# Side-chain substitutions in a minibinder against the UPF0102 protein DD434_12625

## The sequences and the site

The target was the UPF0102 protein DD434_12625 from Bacteroidota, or possibly one domain of it, and the binder was a 66-residue miniprotein with three helices.

Target sequence: MDTNVDFGQKGEKLALDYLIEKKYLILETNYRSGKNEVDIIAKNSGEIVFVEVKTRSTDIFCEPESAVTKEKQRAIIKVANSYILKNNINEEARFDIIAIIRNESETKINHIINAFSPMPY

Starting binder sequence: SMSIEELFDEARRLKNILKYLIPKAENDEKAFEEFRRTMYKVMDVKDQLIAKGADKREIDAVLILQ

All structures and binding outcomes described here were predicted computationally, and none was measured in an assay.

The site combined a target helix, bearing Lys13, Leu16, Asp17 and Ile20, with a strand whose Leu25, Ile26 and Leu27 offered a hydrophobic surface. The binder's second helix covered much of this area with Phe35, Arg36, Met39, Tyr40 and Met43, while its C-terminal loop formed backbone hydrogen bonds to target Glu28. Binder Glu26, Glu29 and Asp47 made salt bridges with target Lys43, Lys23 and Lys13, respectively.

Each trial altered, and was compared with, the best design so far, termed the parent sequence.

## Trial 1: Tyr40Arg

The substitution Tyr40Arg, in the second helix, ranked far lower than the parent sequence and was discarded. The tyrosine had hydrogen-bonded to target Asp17 and rested against both Asp17 and Ile20. Arginine could in principle pair with an aspartate, but the variant could not be placed reliably on the target. A flexible, charged chain may have been a poor replacement for a ring that supplied both packing and a fixed hydroxyl.

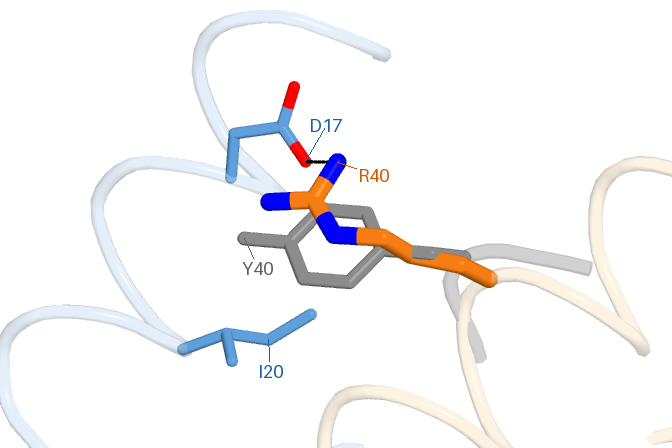
Tyr40Arg is shown with the old side chain in gray, the new one in orange, and target Asp17 and Ile20 in blue. The close-ups each come from a single predicted structure, whose polar contacts are dashed; the text follows the consensus of the predictions, so the two can differ.

## Trial 2: Asp60Tyr

In the third helix, Asp60Tyr produced a large predicted loss and was not kept. The aspartate had lain against target Asn30, close to the like charge of target Glu37. Although tyrosine removed that charge, no dependable binding arrangement emerged, perhaps because the ring was too bulky for this position.

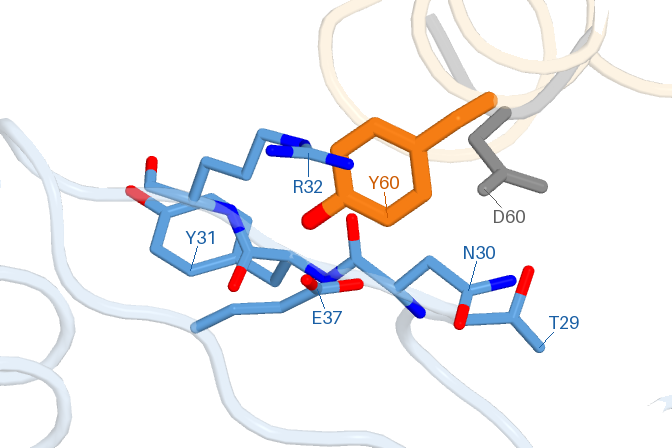
Asp60Tyr is shown beside target Asn30, Tyr31, Arg32 and Glu37.

## Trial 3: Arg36Ile

Predicted affinity fell sharply with Arg36Ile, in the second helix, and the parent sequence stood. The arginine had packed against target Ile20, a contact that a hydrophobic residue might seem to suit. The variant's position on the target was too uncertain to interpret, but a short, branched side chain may have lacked the reach of arginine's long aliphatic stem.

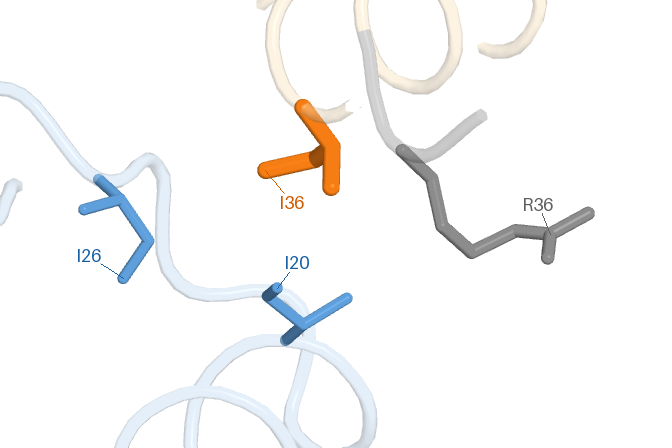
Arg36Ile appears with target Ile20 and Ile26.

## Trial 4: Glu26Lys

The charge reversal Glu26Lys, in the first helix, was predicted to destabilize the complex severely and was rejected. The glutamate had formed a salt bridge with target Lys43, although it also lay near target Glu91. The variant yielded no reliable complex. A plausible reading was that pairing with the target lysine mattered more than any repulsion from the nearby acid.

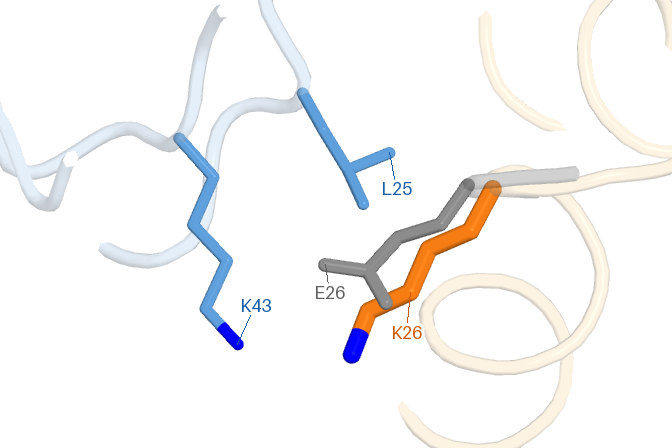
Glu26Lys is drawn with target Leu25 and Lys43.

## Trial 5: Arg57Glu and Leu65Arg

Arg57Glu in the third helix and Leu65Arg in the terminal loop together had a negative predicted effect, and neither was retained. Binder Arg57 had been near the like charge of target Arg32, but its replacement found no lasting partner. The new Arg65 approached that same target arginine and gave up the leucine's packing against target Leu27 and its backbone hydrogen bond to target Glu28.

Binder Gln66 also lost its backbone bond to that glutamate, while binder Arg36 gained a salt bridge with target Glu21. Disturbance of the loop may have explained the result, although the two substitutions were not separated.

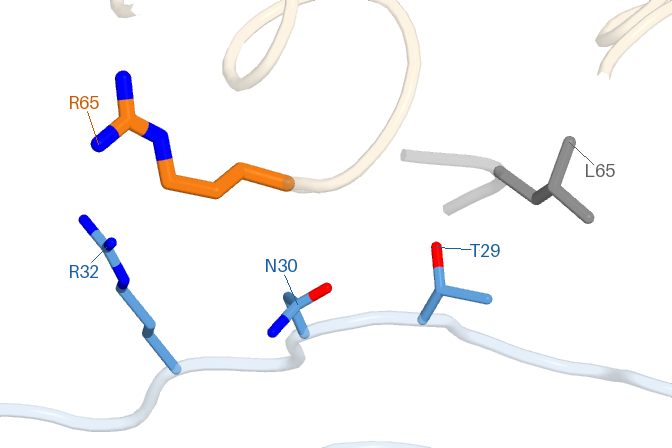
Leu65Arg is shown with target Thr29, Asn30 and Arg32.

## Trial 6: Glu26Asp and Tyr40Ala

A variant combining Glu26Asp and Tyr40Ala ranked far lower and was set aside. Aspartate preserved the charge facing target Lys43 but shortened its reach, and alanine removed the ring and hydroxyl that had met target Ile20 and Asp17. No trustworthy arrangement was obtained, and either truncation, or both, could have been responsible.

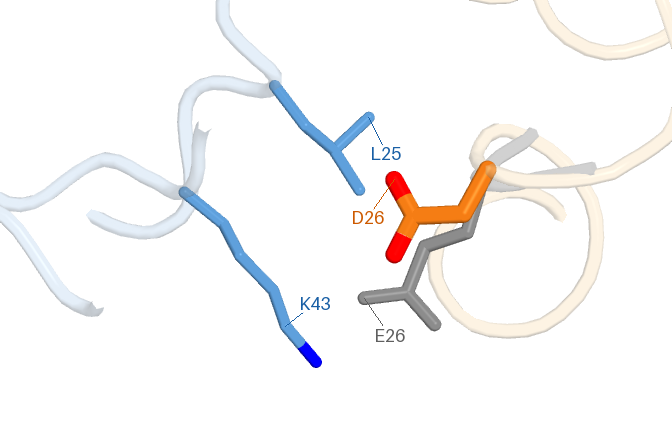
Glu26Asp appears alongside target Leu25 and Lys43.

## Trial 7: Ile22His

With Ile22His, in the first helix, predicted affinity fell, leaving the parent sequence in place. The isoleucine had contacted target Leu25 and Leu27. Histidine kept the former contact and hydrogen-bonded to the backbone of target Lys23, but the binder sat differently on the target. The polar ring seemed a poorer match for this hydrophobic patch, despite the added bond.

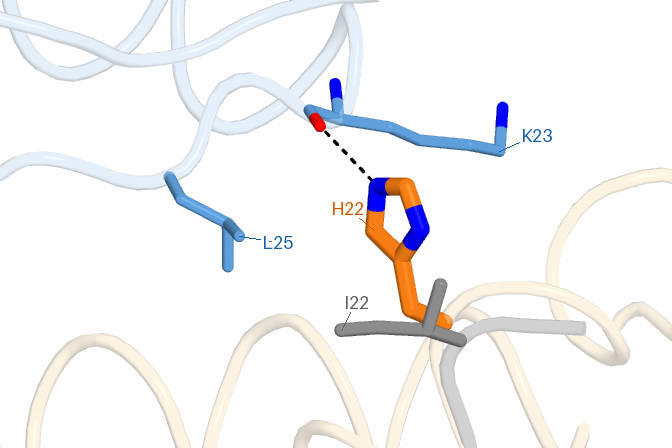
Ile22His is drawn with target Lys23 and Leu25.

## Trial 8: Leu63Arg

Leu63Arg, in the terminal loop, produced a large predicted gain and entered the parent sequence. The leucine had only grazed target Thr29. Arginine lay against target Glu28 and Tyr31, formed a salt bridge with that glutamate, and hydrogen-bonded to the backbone of target Thr29. Its long stem and charged tip appeared well suited to a surface offering an aromatic ring, an acid and accessible backbone.

Neighbouring contacts shifted as well. Binder Ile64 took over from binder Leu65 in packing against target Leu27 and gained a backbone hydrogen bond to target Glu28. Binder Gln66 moved its backbone bond from target Glu28 to target Asn87, and binder Ile22 lost contact with target Leu25.

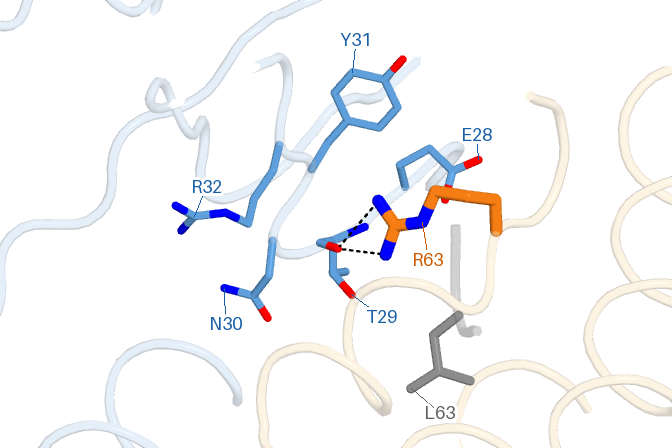
Leu63Arg is shown with the target segment from Glu28 to Arg32.

## Trial 9: Asp60Tyr

Tested again, now alongside Arg63, Asp60Tyr ranked lower than the parent sequence and was not adopted. This time the tyrosine could be placed, maintaining contact with target Asn30 and adding a hydrogen bond to target Gln9. These contacts did not account for the loss, but the large ring had now been disfavoured in both backgrounds.

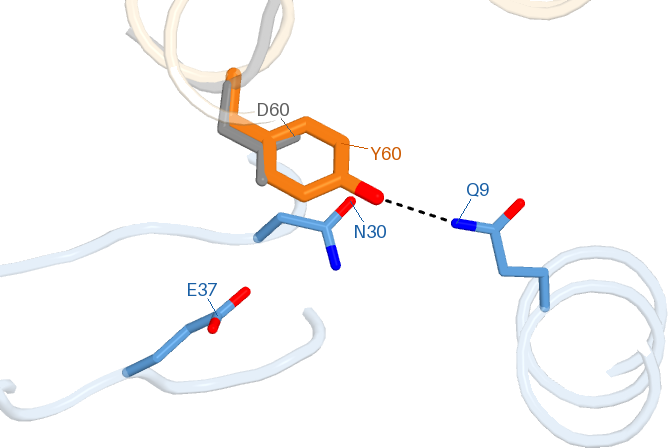
Asp60Tyr appears with target Gln9, Asn30 and Glu37.

## Trial 10: Phe35Tyr and Lys46Glu

Phe35Tyr and Lys46Glu, both in the second helix, were together predicted to stabilize the complex and were carried forward. The phenylalanine had packed against target Leu25 and Ile26. Tyrosine remained against the leucine and hydrogen-bonded to the isoleucine's backbone. Binder Lys46 had hydrogen-bonded to target Thr29, whereas Glu46 made no persistent contact. A hydroxyl satisfying the strand's backbone offered an attractive explanation, but the gain could be assigned only to the pair.

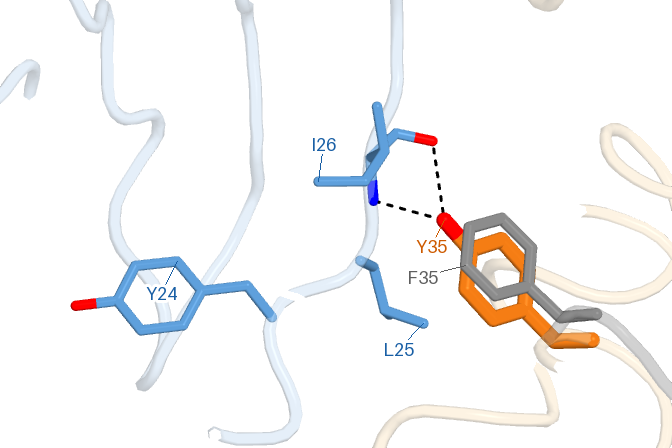
Phe35Tyr is shown beside target Tyr24, Leu25 and Ile26.

## Trial 11: Phe32Asp

The predicted effect of Phe32Asp, in the second helix, was strongly negative, so phenylalanine stayed. Its ring had covered target Lys23 and Leu25, whereas aspartate scarcely reached the lysine. Binder Arg36 came into contact with that lysine, but binder Glu29 lost its salt bridge to it. The position apparently needed nonpolar surface more than another negative charge.

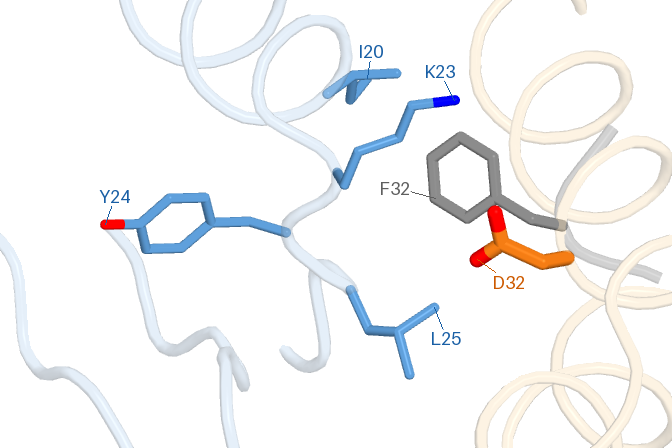
Phe32Asp is drawn with target Ile20, Lys23, Tyr24 and Leu25.

## Trial 12: Ile22Phe and Tyr40Phe

Predicted affinity fell steeply when Ile22Phe was combined with Tyr40Phe, and both were dropped. Binder Phe22 reached target Leu25 and Lys43 in addition to Leu27. Binder Phe40 touched target Asp17 but lost the hydrogen bond to it, along with the packing against target Ile20. The missing hydroxyl was a plausible cause, consistent with the earlier replacements of Tyr40, although crowding at binder position 22 could not be excluded.

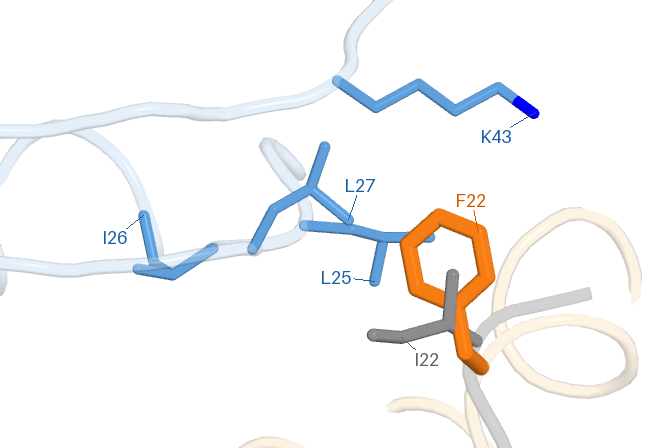
Ile22Phe appears with target Leu25, Ile26, Leu27 and Lys43.

## Trial 13: Leu65Thr

Leu65Thr left predicted affinity essentially unchanged and was not taken up. Threonine preserved the loop's backbone hydrogen bond to target Glu28 and added hydrogen bonds to target Glu28 and Tyr83, while binder Gln66 lost its contact with target Lys86. The new bonds may have been offset by that loss, or by the cost of taking polar groups out of water.

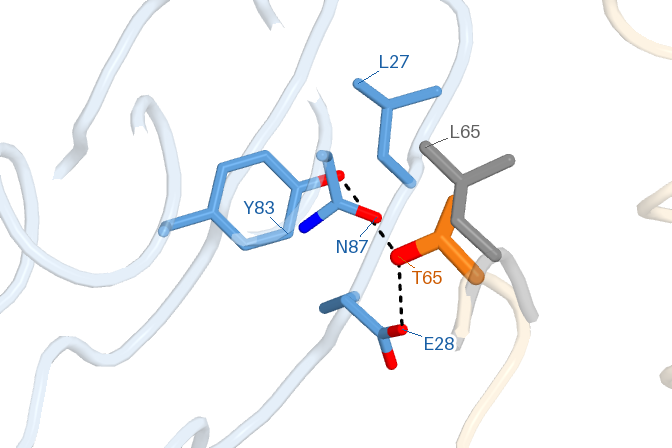
Leu65Thr is shown with target Leu27, Glu28, Tyr83 and Asn87.

## Trial 14: Ile50Trp

The predicted effect of Ile50Trp, in the second helix, was neutral, and the parent sequence was retained. Isoleucine had made only marginal contact with target Gln9, whereas tryptophan lay against both Val5 and Gln9 of the target. Extra packing at this edge of the site seemed to be worth little.

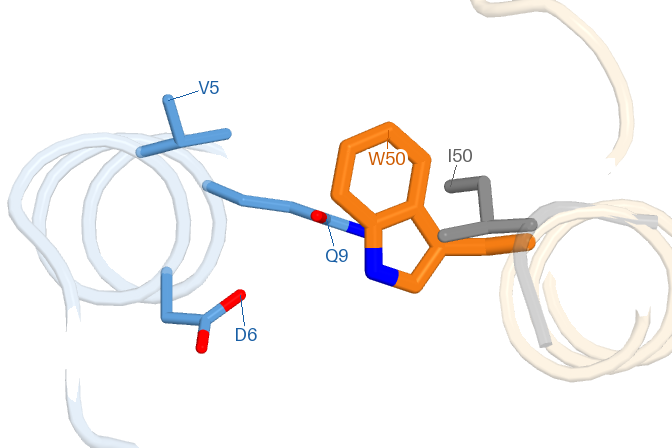
Ile50Trp is drawn beside target Val5, Asp6 and Gln9.

## Trial 15: Leu65His

Leu65His ranked about level with the parent sequence and did not replace it. Histidine kept the backbone bond to target Glu28 and added packing against target Leu27, while binder Gln66 again parted from target Lys86. As with threonine, the result suggested that this position contributed mainly through its backbone.

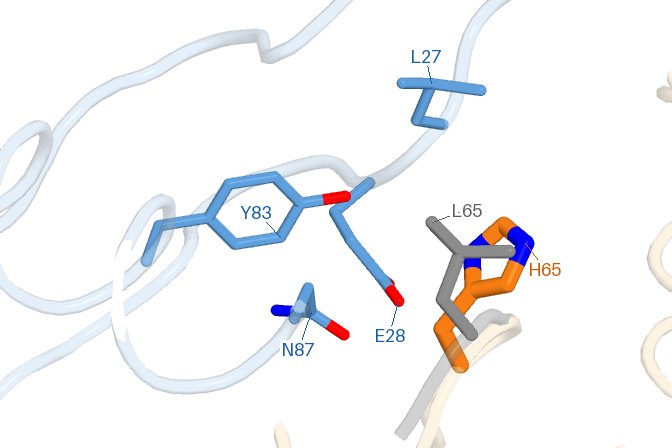
Leu65His appears with target Leu27, Glu28, Tyr83 and Asn87.

## Trial 16: Tyr35Phe and Arg63Ser

The reversion Tyr35Phe, made together with Arg63Ser, gave a predicted loss, and the pair was rejected. Phenylalanine packed against target Leu25 and Ile26 without the hydrogen bond to the backbone. Serine hydrogen-bonded to target Glu28 but lacked the arginine's salt bridge and its contacts with target Thr29 and Tyr31. The bridge from binder Glu29 to target Lys23 also disappeared. The result agreed with the earlier gains without showing how much each position contributed.

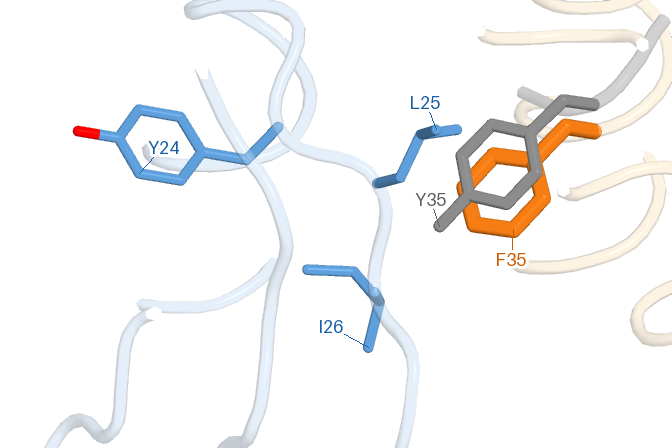
Tyr35Phe is shown with target Tyr24, Leu25 and Ile26.

## Trial 17: Arg57Pro

Arg57Pro was predicted neither to stabilize nor to destabilize the complex appreciably, and arginine remained. Proline removed the positive charge near target Arg32 and formed no regular contact of its own. Either the repulsion was minor, or its relief was balanced by proline's tendency to disturb a helix.

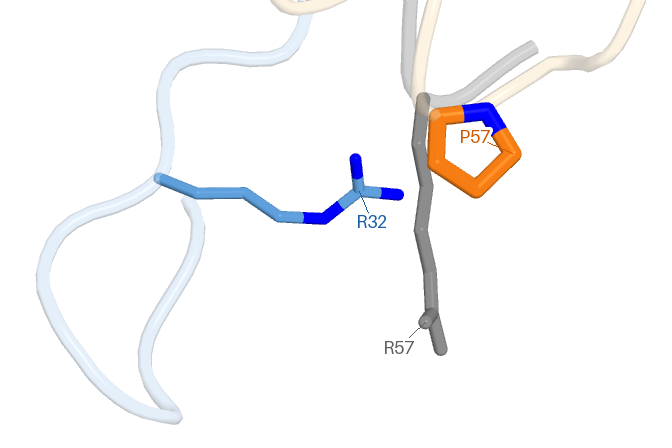
Arg57Pro is drawn with target Arg32.

## Trial 18: Asp60Ala and Leu65His

Combining Asp60Ala with Leu65His brought no clear predicted gain or loss, and neither was kept. Alanine removed the charge near target Glu37 and most of the contact with target Asn30, while histidine repeated its earlier contacts with target Leu27 and Glu28. Because Leu65His alone had been neutral, the aspartate appeared dispensable. The losses with Asp60Tyr were therefore more likely due to the added ring than to the missing acid.

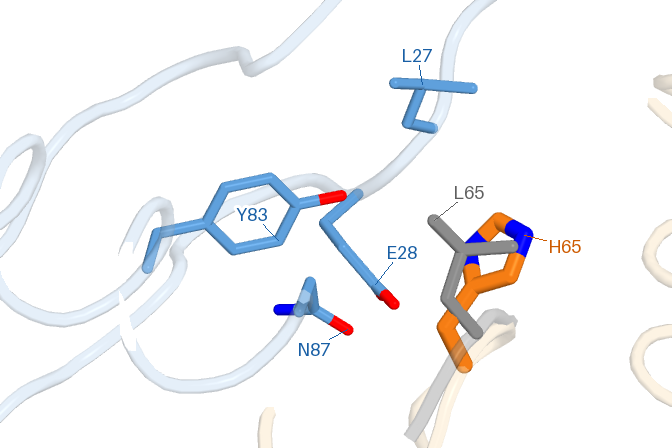
Leu65His is shown alongside target Leu27, Glu28, Tyr83 and Asn87.

## The resulting design

The best design overall came from trial 10. It carried Phe35Tyr, Lys46Glu and Leu63Arg, ranked far higher than the starting binder, and had a confidently predicted interface.

Final binder sequence: SMSIEELFDEARRLKNILKYLIPKAENDEKAFEEYRRTMYKVMDVEDQLIAKGADKREIDAVRILQ

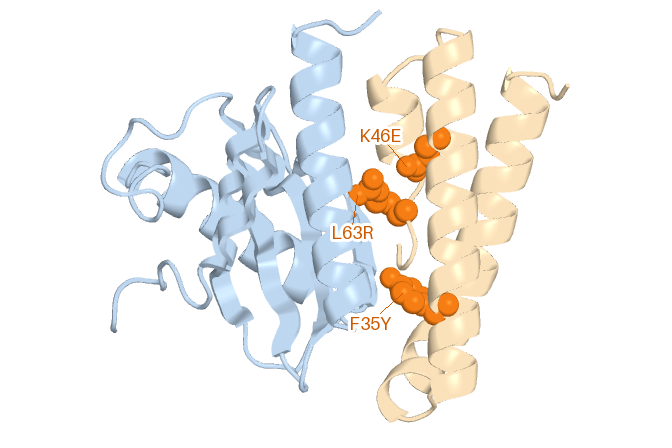
The whole final complex is shown with the target in pale blue, the binder in pale orange, and the side chains that differ from the start as orange spheres.

## What the target wants from a binder

The predictions favoured a binder that covered the target's hydrophobic strand while satisfying the polar groups beside it. The clearest preference was for arginine at binder position 63, long enough to engage target Glu28, Thr29 and Tyr31 together. In the binder's second helix, they favoured phenylalanine at 32 over target Lys23 and Leu25, arginine at 36 against target Ile20, and tyrosine at 40 bonded to target Asp17. Tyrosine at 35, reaching the backbone of target Ile26, also seemed preferred, although it was never tested alone.

In the first helix, the favoured residues were a hydrophobic isoleucine at 22, against target Leu27, and glutamate at 26, opposite target Lys43. Packing by binder Met39, Met43 and Ile64 and salt bridges from binder Glu29 and Asp47 also belonged to the modelled interface, but these positions were not varied.

Binder positions 50, 57, 60 and 65 tolerated some substitutions without predicted benefit, and those tolerated at 65 preserved the backbone bond to target Glu28. The predictions argued against a polar ring at 22, a positive charge at 26, a small acid at 32, a short branched residue at 36, replacement of the tyrosine at 40, and a bulky ring at 60.